# Point mutations in a minibinder against a molybdopterin synthase sulfur carrier subunit

Target, the *Exophiala* molybdopterin synthase sulfur carrier subunit: MASSSDVANATTAASAAAGGTCTLLLFAAASAYTDAESLTLAAPTTLGAIFRTLDARFPGFLPKILASAAVTLNLEYVDVVFPEMGEAEGESENEERWERWQRDLEGWSVAVQVGDEVGIIPPVSSG

Starting binder, 65 residues: SEEKKIYAKFFLIFYKLSREFREQGGKNIDDLLDFVKKKEGGEEAMEFYEKYKNDKDFRKILGVN

Backbone model:
């Protein structure tokens, strides 16, 4: 029995070989910082893994964009806590810090399934 | 916070409905606002519009003049 999910024409970020993809919708300053209105990311995953991927691809994304942004999953608000700006910058033990955040911070373990949409909505400019 | 949740709710409502409106050939702000009122019942969405109508990022998702 063949799967019907064989649309593999990637012109942007590759889908994960083990699963599929989700869509990241980037608004306002998030779109400006990344020069993209959307990105395709591997799924299944978690919100925390997505935050880490974004910060790795776009240095500074966590403290400069995510820390003040609303996060949504399938157009519904998700309660997410981000670390303070000082803790997000210049940490010498980055791997341990990210693992702790992934484990401990509200919202970071929320599952993102194949086909889900995650939205990043920074606040109005300079609030 | 509750303020952040309310902002995100209406920001996304306008994003979604503005896309639908443009896909149907809609072009101007007054017709967009009528479209939104029809879909959302009007009062809270219009208060949100009045509060943020001059914000460049909000105007961008509306996609109309």

The site on the target comprises strand residues, including Leu25, Phe27, Ala70, Thr72, Glu117 and Ile121, and nearby loops carrying Leu75, Tyr77 and the stretch from Pro122 to Ser126. The starting binder meets it mainly through helix 1, with further contacts from helix 4 and the preceding loop. All structures and binding effects here are computed estimates that await experimental testing.

## Lys16Tyr

The Lys16Tyr candidate is examined for binding, and the predicted result is a gain over the starting design. Lys16, in binder helix 1, rests against target Leu75. Tyrosine keeps that contact and also reaches target Glu117, forming a hydrogen bond, while binder Lys4 loses touch with target Tyr77. A ring with a polar tip plausibly suits this mixed greasy and acidic surface. The mutation is carried forward.

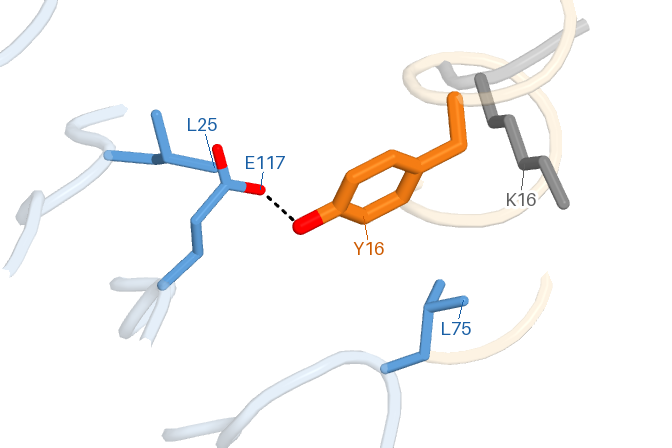
Lys16Tyr with target Leu25, Leu75 and Glu117, showing the old side chain in gray, the new one in orange and target residues in blue. Only one of the repeated predictions is pictured each time, with dashes for its possible hydrogen bonds; the text goes by what most predictions agree on, which may be fewer bonds.

## Asp30Ser

With Asp30Ser, the modelled complex seems about as tightly bound as the running best. Neither side chain at this helix 2 position makes a persistent target contact, which probably explains why removing the charge matters little. Asp30 stays.

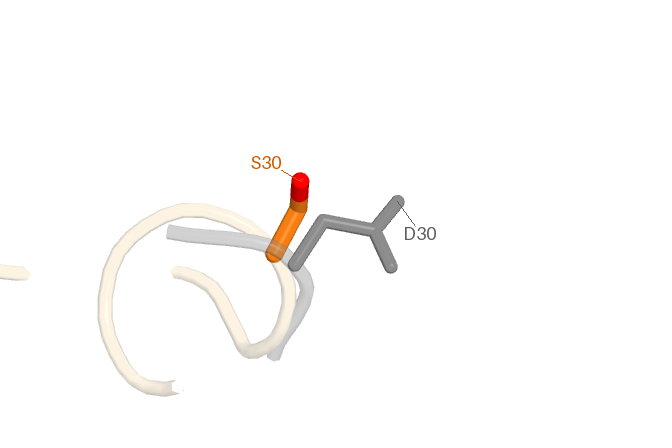
Asp30Ser, with no target residue close enough to be drawn.

## Ile61Gly

Carrying Ile61Gly, the binder is predicted to bind far worse than the running best. Ile61 extends from helix 4 onto target Phe27, whereas glycine makes no lasting contact. The change likely removes hydrophobic cover from the ring, and glycine may also loosen the helix. Ile61 is retained.

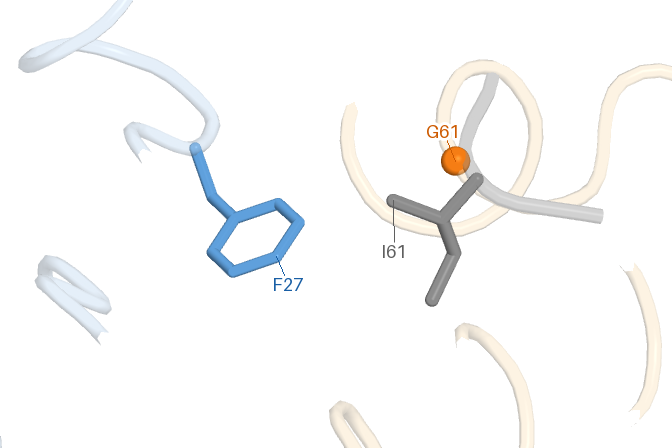
Ile61Gly with target Phe27.

## Tyr52Ile

Set against the running best, Tyr52Ile is found inferior in computed binding. Both residues touch target Val124 from helix 3. Binder Lys4 and Asp55 gain contacts, but salt bridges from binder Lys5 to target Asp79 and binder Arg19 to target Glu117 disappear. The broad ring may fit this target loop better than a branched side chain does, and Tyr52 is kept.

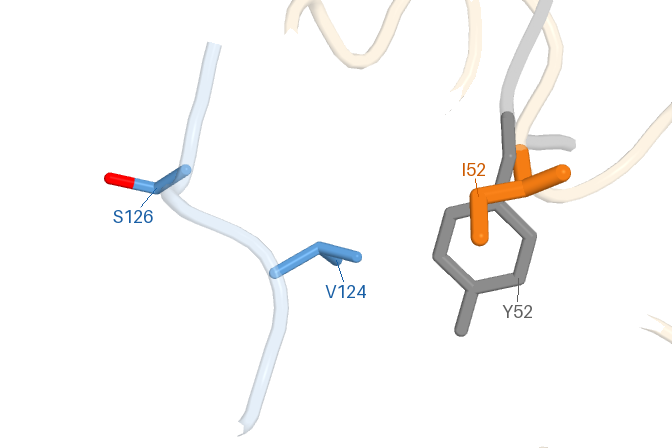
Tyr52Ile with target Val124 and Ser126.

## Lys5Tyr

For Lys5Tyr, predicted binding is much lower. Lys5, early in helix 1, lies against target Tyr77 and forms a salt bridge with target Asp79. Tyrosine preserves only the Tyr77 contact, although binder Ala8 now meets target Ile121. A flexible, positive side chain may suit this spot beside an acid better than a bulky ring. The mutation is discarded.

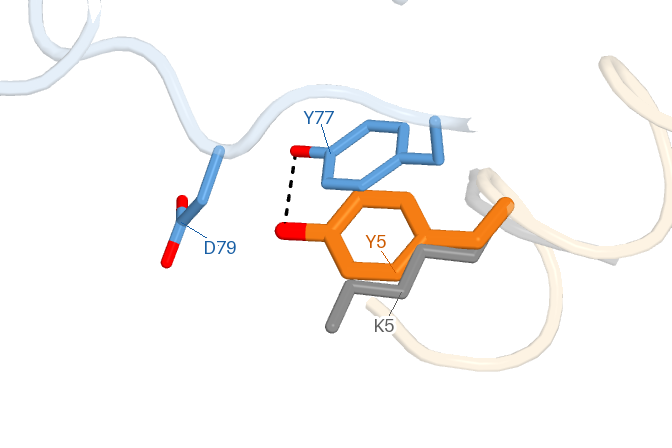
Lys5Tyr with target Tyr77 and Asp79.

## Tyr16Asp

Examined for binding, Tyr16Asp shows approximate computed parity with the running best. Aspartate still touches target Leu75 but gives up the contact and hydrogen bond with target Glu117. Binder Lys4 regains target Tyr77, and binder Lys5 loses its salt bridge. Neither lost polar interaction therefore appears essential, and the earlier gain at position 16 may owe something to removing lysine. Tyr16 remains.

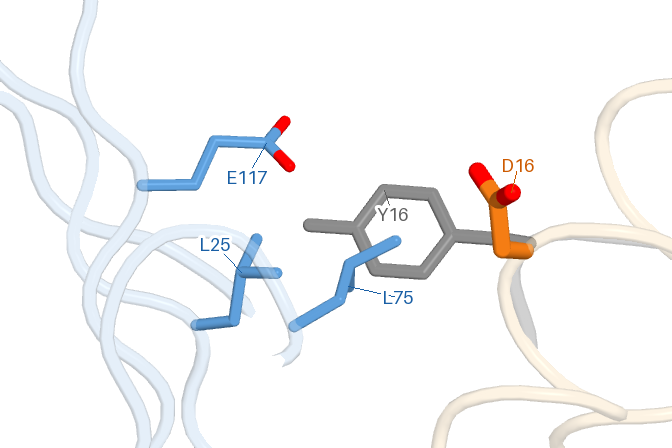
Tyr16Asp with target Leu25, Leu75 and Glu117.

## Tyr7Lys

With Tyr7Lys, the predicted complex seems far more loosely bound. Tyr7, in helix 1, lies over target Ile121 and Val124. The lysine candidate cannot be placed reliably on the target, so its contacts are unknown. Exchanging a ring for a charge beside these nonpolar residues probably removes an anchor. Tyr7 is retained.

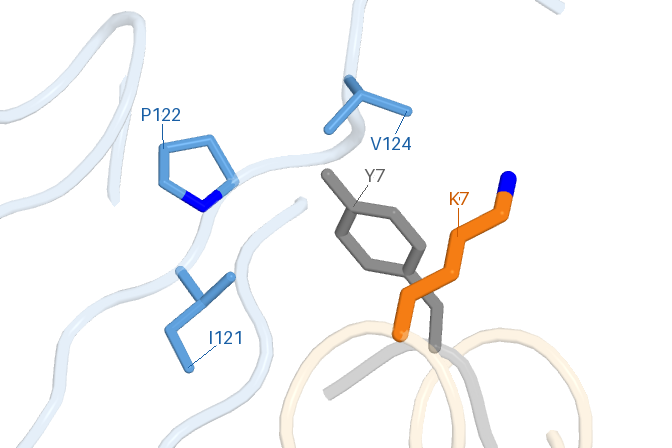
Tyr7Lys with target Ile121, Pro122 and Val124.

## Asp55Ser

Carrying Asp55Ser, the binder is expected to bind better than the running best. Asp55, in the loop before helix 4, only grazes target Val124, whereas serine hydrogen-bonds to the backbone of target Ser125. Binder Tyr7 gains a hydrogen bond to the target Pro122 backbone and a contact with Pro123, and binder Lys4 meets target Tyr77.

The salt bridges of binder Lys5 and Arg19 are lost, as is the packing of binder Tyr16 against target Glu117. A small, neutral hydroxyl may let the target loop settle closer, outweighing these losses. This candidate becomes the running best.

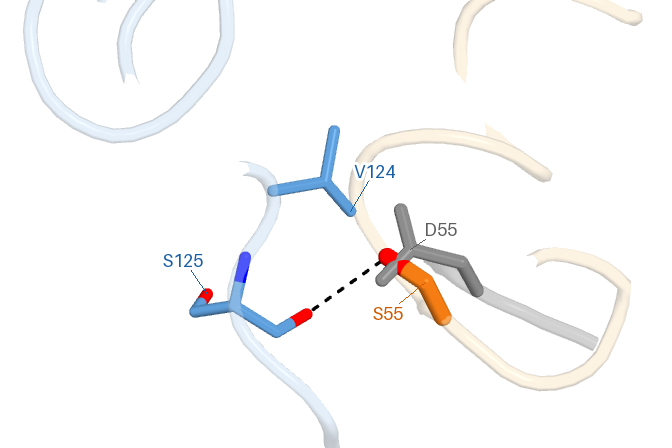
Asp55Ser with target Val124 and Ser125.

## Tyr15Ile

Compared with the running best, Tyr15Ile has inferior predicted binding. Both side chains reach target Phe27 from helix 1, but isoleucine cannot offer ring-to-ring packing. Binder Ser1, Lys4 and Ser55 gain interactions, while binder Tyr7 loses target Val124, binder Asp57 loses target Ala28, and binder Tyr16 loses its hydrogen bond. These scattered changes suggest that the ring helps seat the binder. Tyr15 stays.

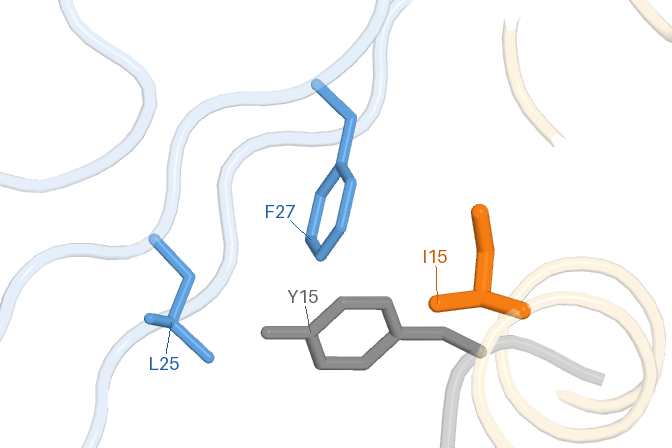
Tyr15Ile with target Leu25 and Phe27.

## Ala8Val

For Ala8Val, computed binding is lower. Ala8, in helix 1, lightly brushes target Ala70, Thr72, Tyr77 and Ile121. Valine presses against Tyr77 and Ile121, and the salt bridges of binder Lys5 and Arg19 return. However, binder Lys4 loses target Tyr77, and binder Tyr7 loses target Ile121 and its hydrogen bond to Pro122. The extra bulk appears to displace its neighbours, and Ala8 is kept.

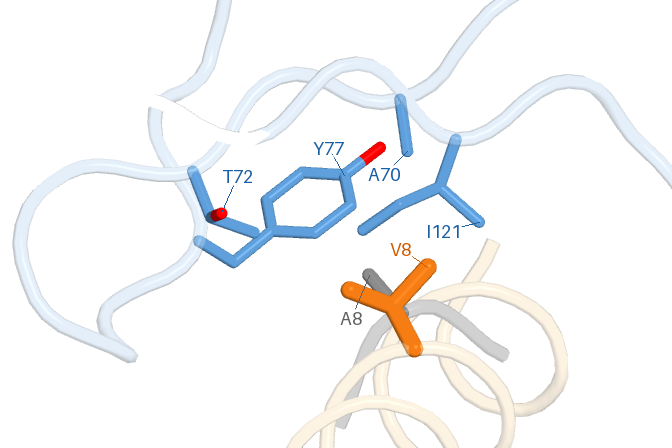
Ala8Val with target Ala70, Thr72, Tyr77 and Ile121.

## Ser1Tyr

When Ser1Tyr is examined for binding, the prediction is a large loss relative to the running best. The backbone of Ser1, at the binder's N-terminus, hydrogen-bonds to target Tyr77. Tyrosine loses this bond and only skims target Asp79, and the salt bridge from binder Lys60 to target Glu37 also disappears. The ring may disturb how the terminus sits, though the contacts do not fully explain so large an effect. Ser1 remains.

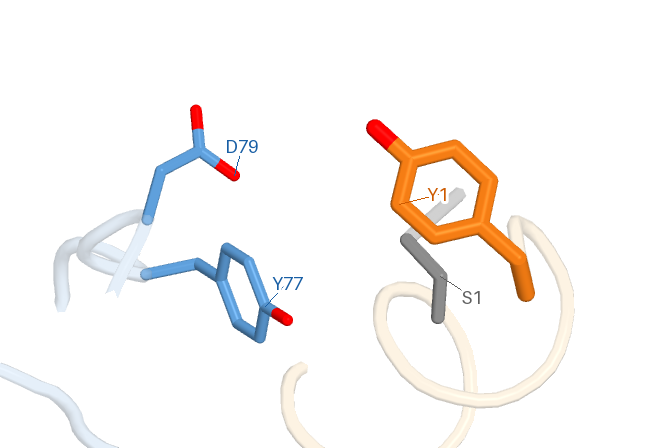
Ser1Tyr with target Tyr77 and Asp79.

## Ile61Ala

With Ile61Ala, the modelled complex seems more loosely bound. Alanine, unlike glycine, still reaches target Phe27, and the salt bridges of binder Lys5 and Arg19 reappear. Glycine's large predicted loss and alanine's plainer one together suggest that hydrophobic bulk matters here. Ile61 again stays.

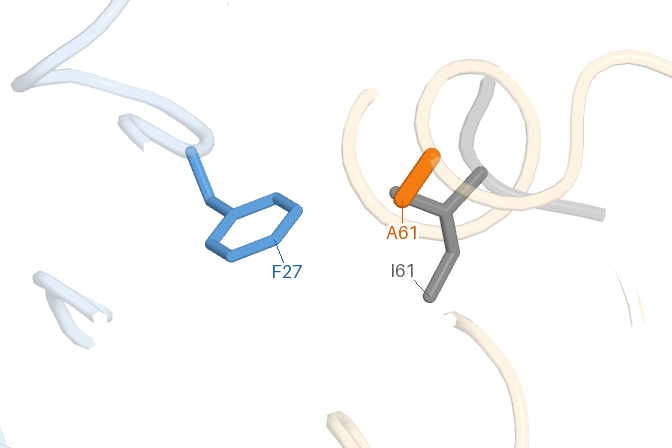
Ile61Ala with target Phe27.

## Lys4Tyr

Carrying Lys4Tyr, the binder is predicted to bind far worse than the running best. Lys4, in helix 1, lies along target Ala69 and Tyr77, whereas tyrosine leaves both for target Pro123. The ring probably cannot follow the path of the slender lysine chain, and restored salt bridges at binder Lys5 and Arg19 do not compensate. The mutation is dropped.

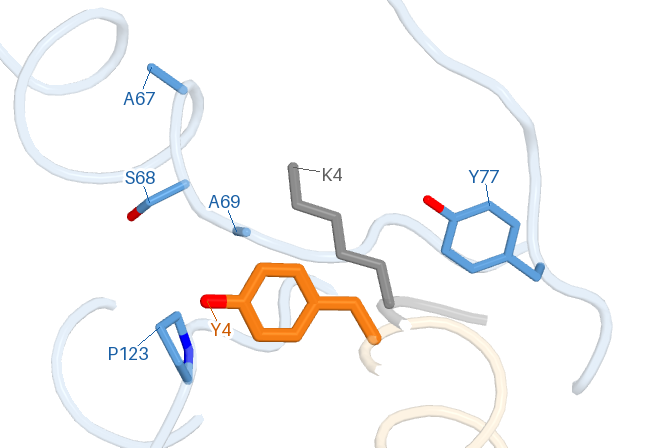
Lys4Tyr with target Ala67, Ser68, Ala69, Tyr77 and Pro123.

## Asn54Val

Set against the running best, Asn54Val proves inferior in modelled binding. Asn54 only just reaches target Gly127, and valine makes similarly faint contact with Ser126 and Gly127. The contacts do not explain the loss, although a β-branched residue may fit the backbone of this binder loop poorly. Asn54 is kept.

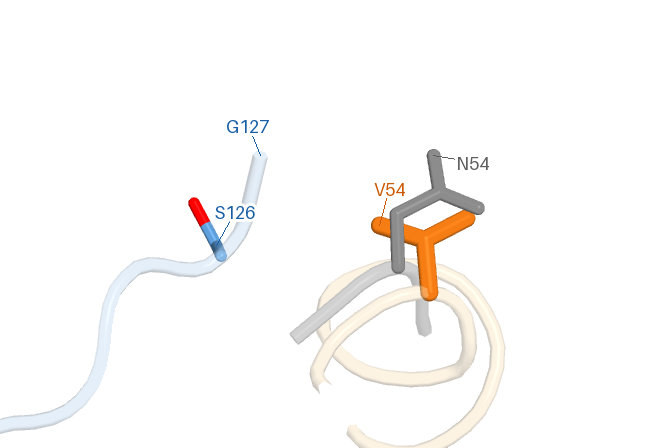
Asn54Val with target Ser126 and Gly127.

## Leu12Ile

For Leu12Ile, predicted binding is higher. Both isomers sit in helix 1 against target Phe27, Thr72, Leu75 and Ile121. With isoleucine, binder Ala8 meets target Tyr77, binder Tyr16 meets target Asn74, and binder Arg19 regains its salt bridge with target Glu117. The different branching may improve the helix's fit while preserving hydrophobic contact. The mutation is carried forward.

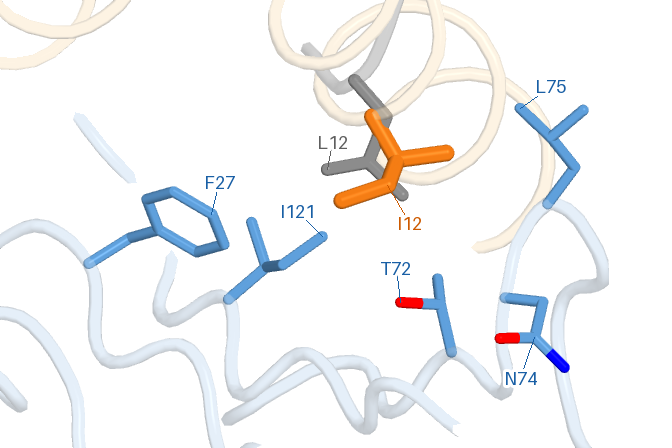
Leu12Ile with target Phe27, Thr72, Asn74, Leu75 and Ile121.

## Ile13Leu

Examined for binding, Ile13Leu gives a prediction roughly level with the running best. Either isomer makes only glancing contact with target Leu75 from helix 1, so branching probably matters little at this peripheral position. Ile13 remains.

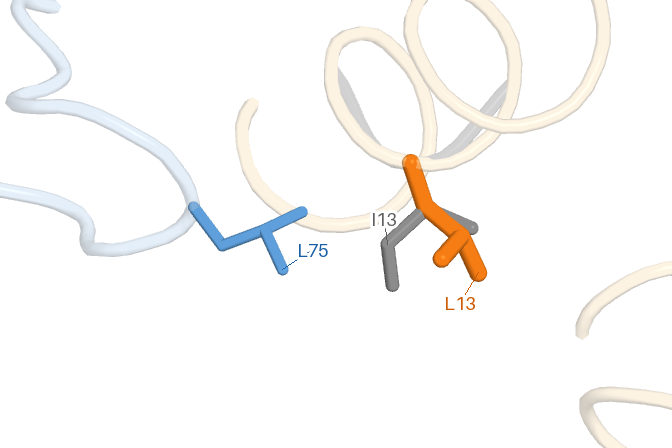
Ile13Leu with target Leu75.

## Final design and target preferences

The best design combines Lys16Tyr, Asp55Ser and Leu12Ile. It is predicted to bind far better than the starting binder, with a confidently modelled interface.

Final binder: SEEKKIYAKFFIIFYYLSREFREQGGKNIDDLLDFVKKKEGGEEAMEFYEKYKNSKDFRKILGVN

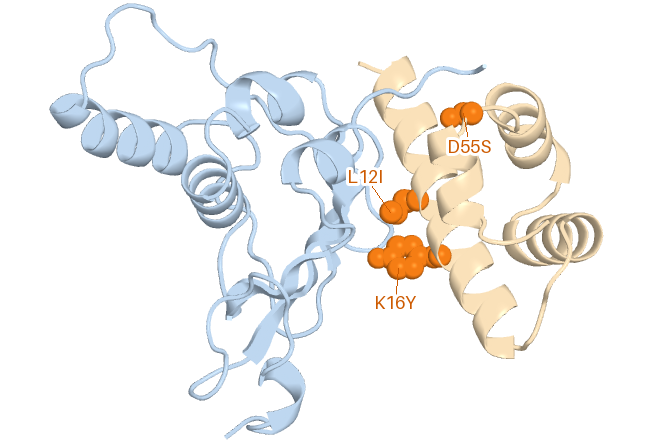
The final complex, with the target in pale blue, the binder in pale orange and side chains that differ from the start as orange spheres.

The predictions favor hydrophobic cover over target Phe27 and Ile121, supplied by rings at binder positions 7 and 15 and isoleucines at 12 and 61. Binder Phe11 shares this surface but is untested. Along the target's C-terminal loop, they favor tyrosine at binder position 52 and a small hydroxyl at 55, with Ser55 and Tyr7 hydrogen-bonding to the target backbone. Near target Tyr77, they favor lysines at binder positions 4 and 5 and small residues at 1 and 8. Binder position 16 accepts tyrosine or aspartate, while 13 and 30 tolerate the substitutions tried.

The predictions argue against tyrosine at binder positions 1, 4 and 5, valine at 8 or 54, lysine at 7, and shrinking residue 61. The salt bridges to target Asp79 and Glu117 come and go in both better and worse candidates, so the models favor preserving close hydrophobic fit and backbone hydrogen bonds over adding these charge pairs.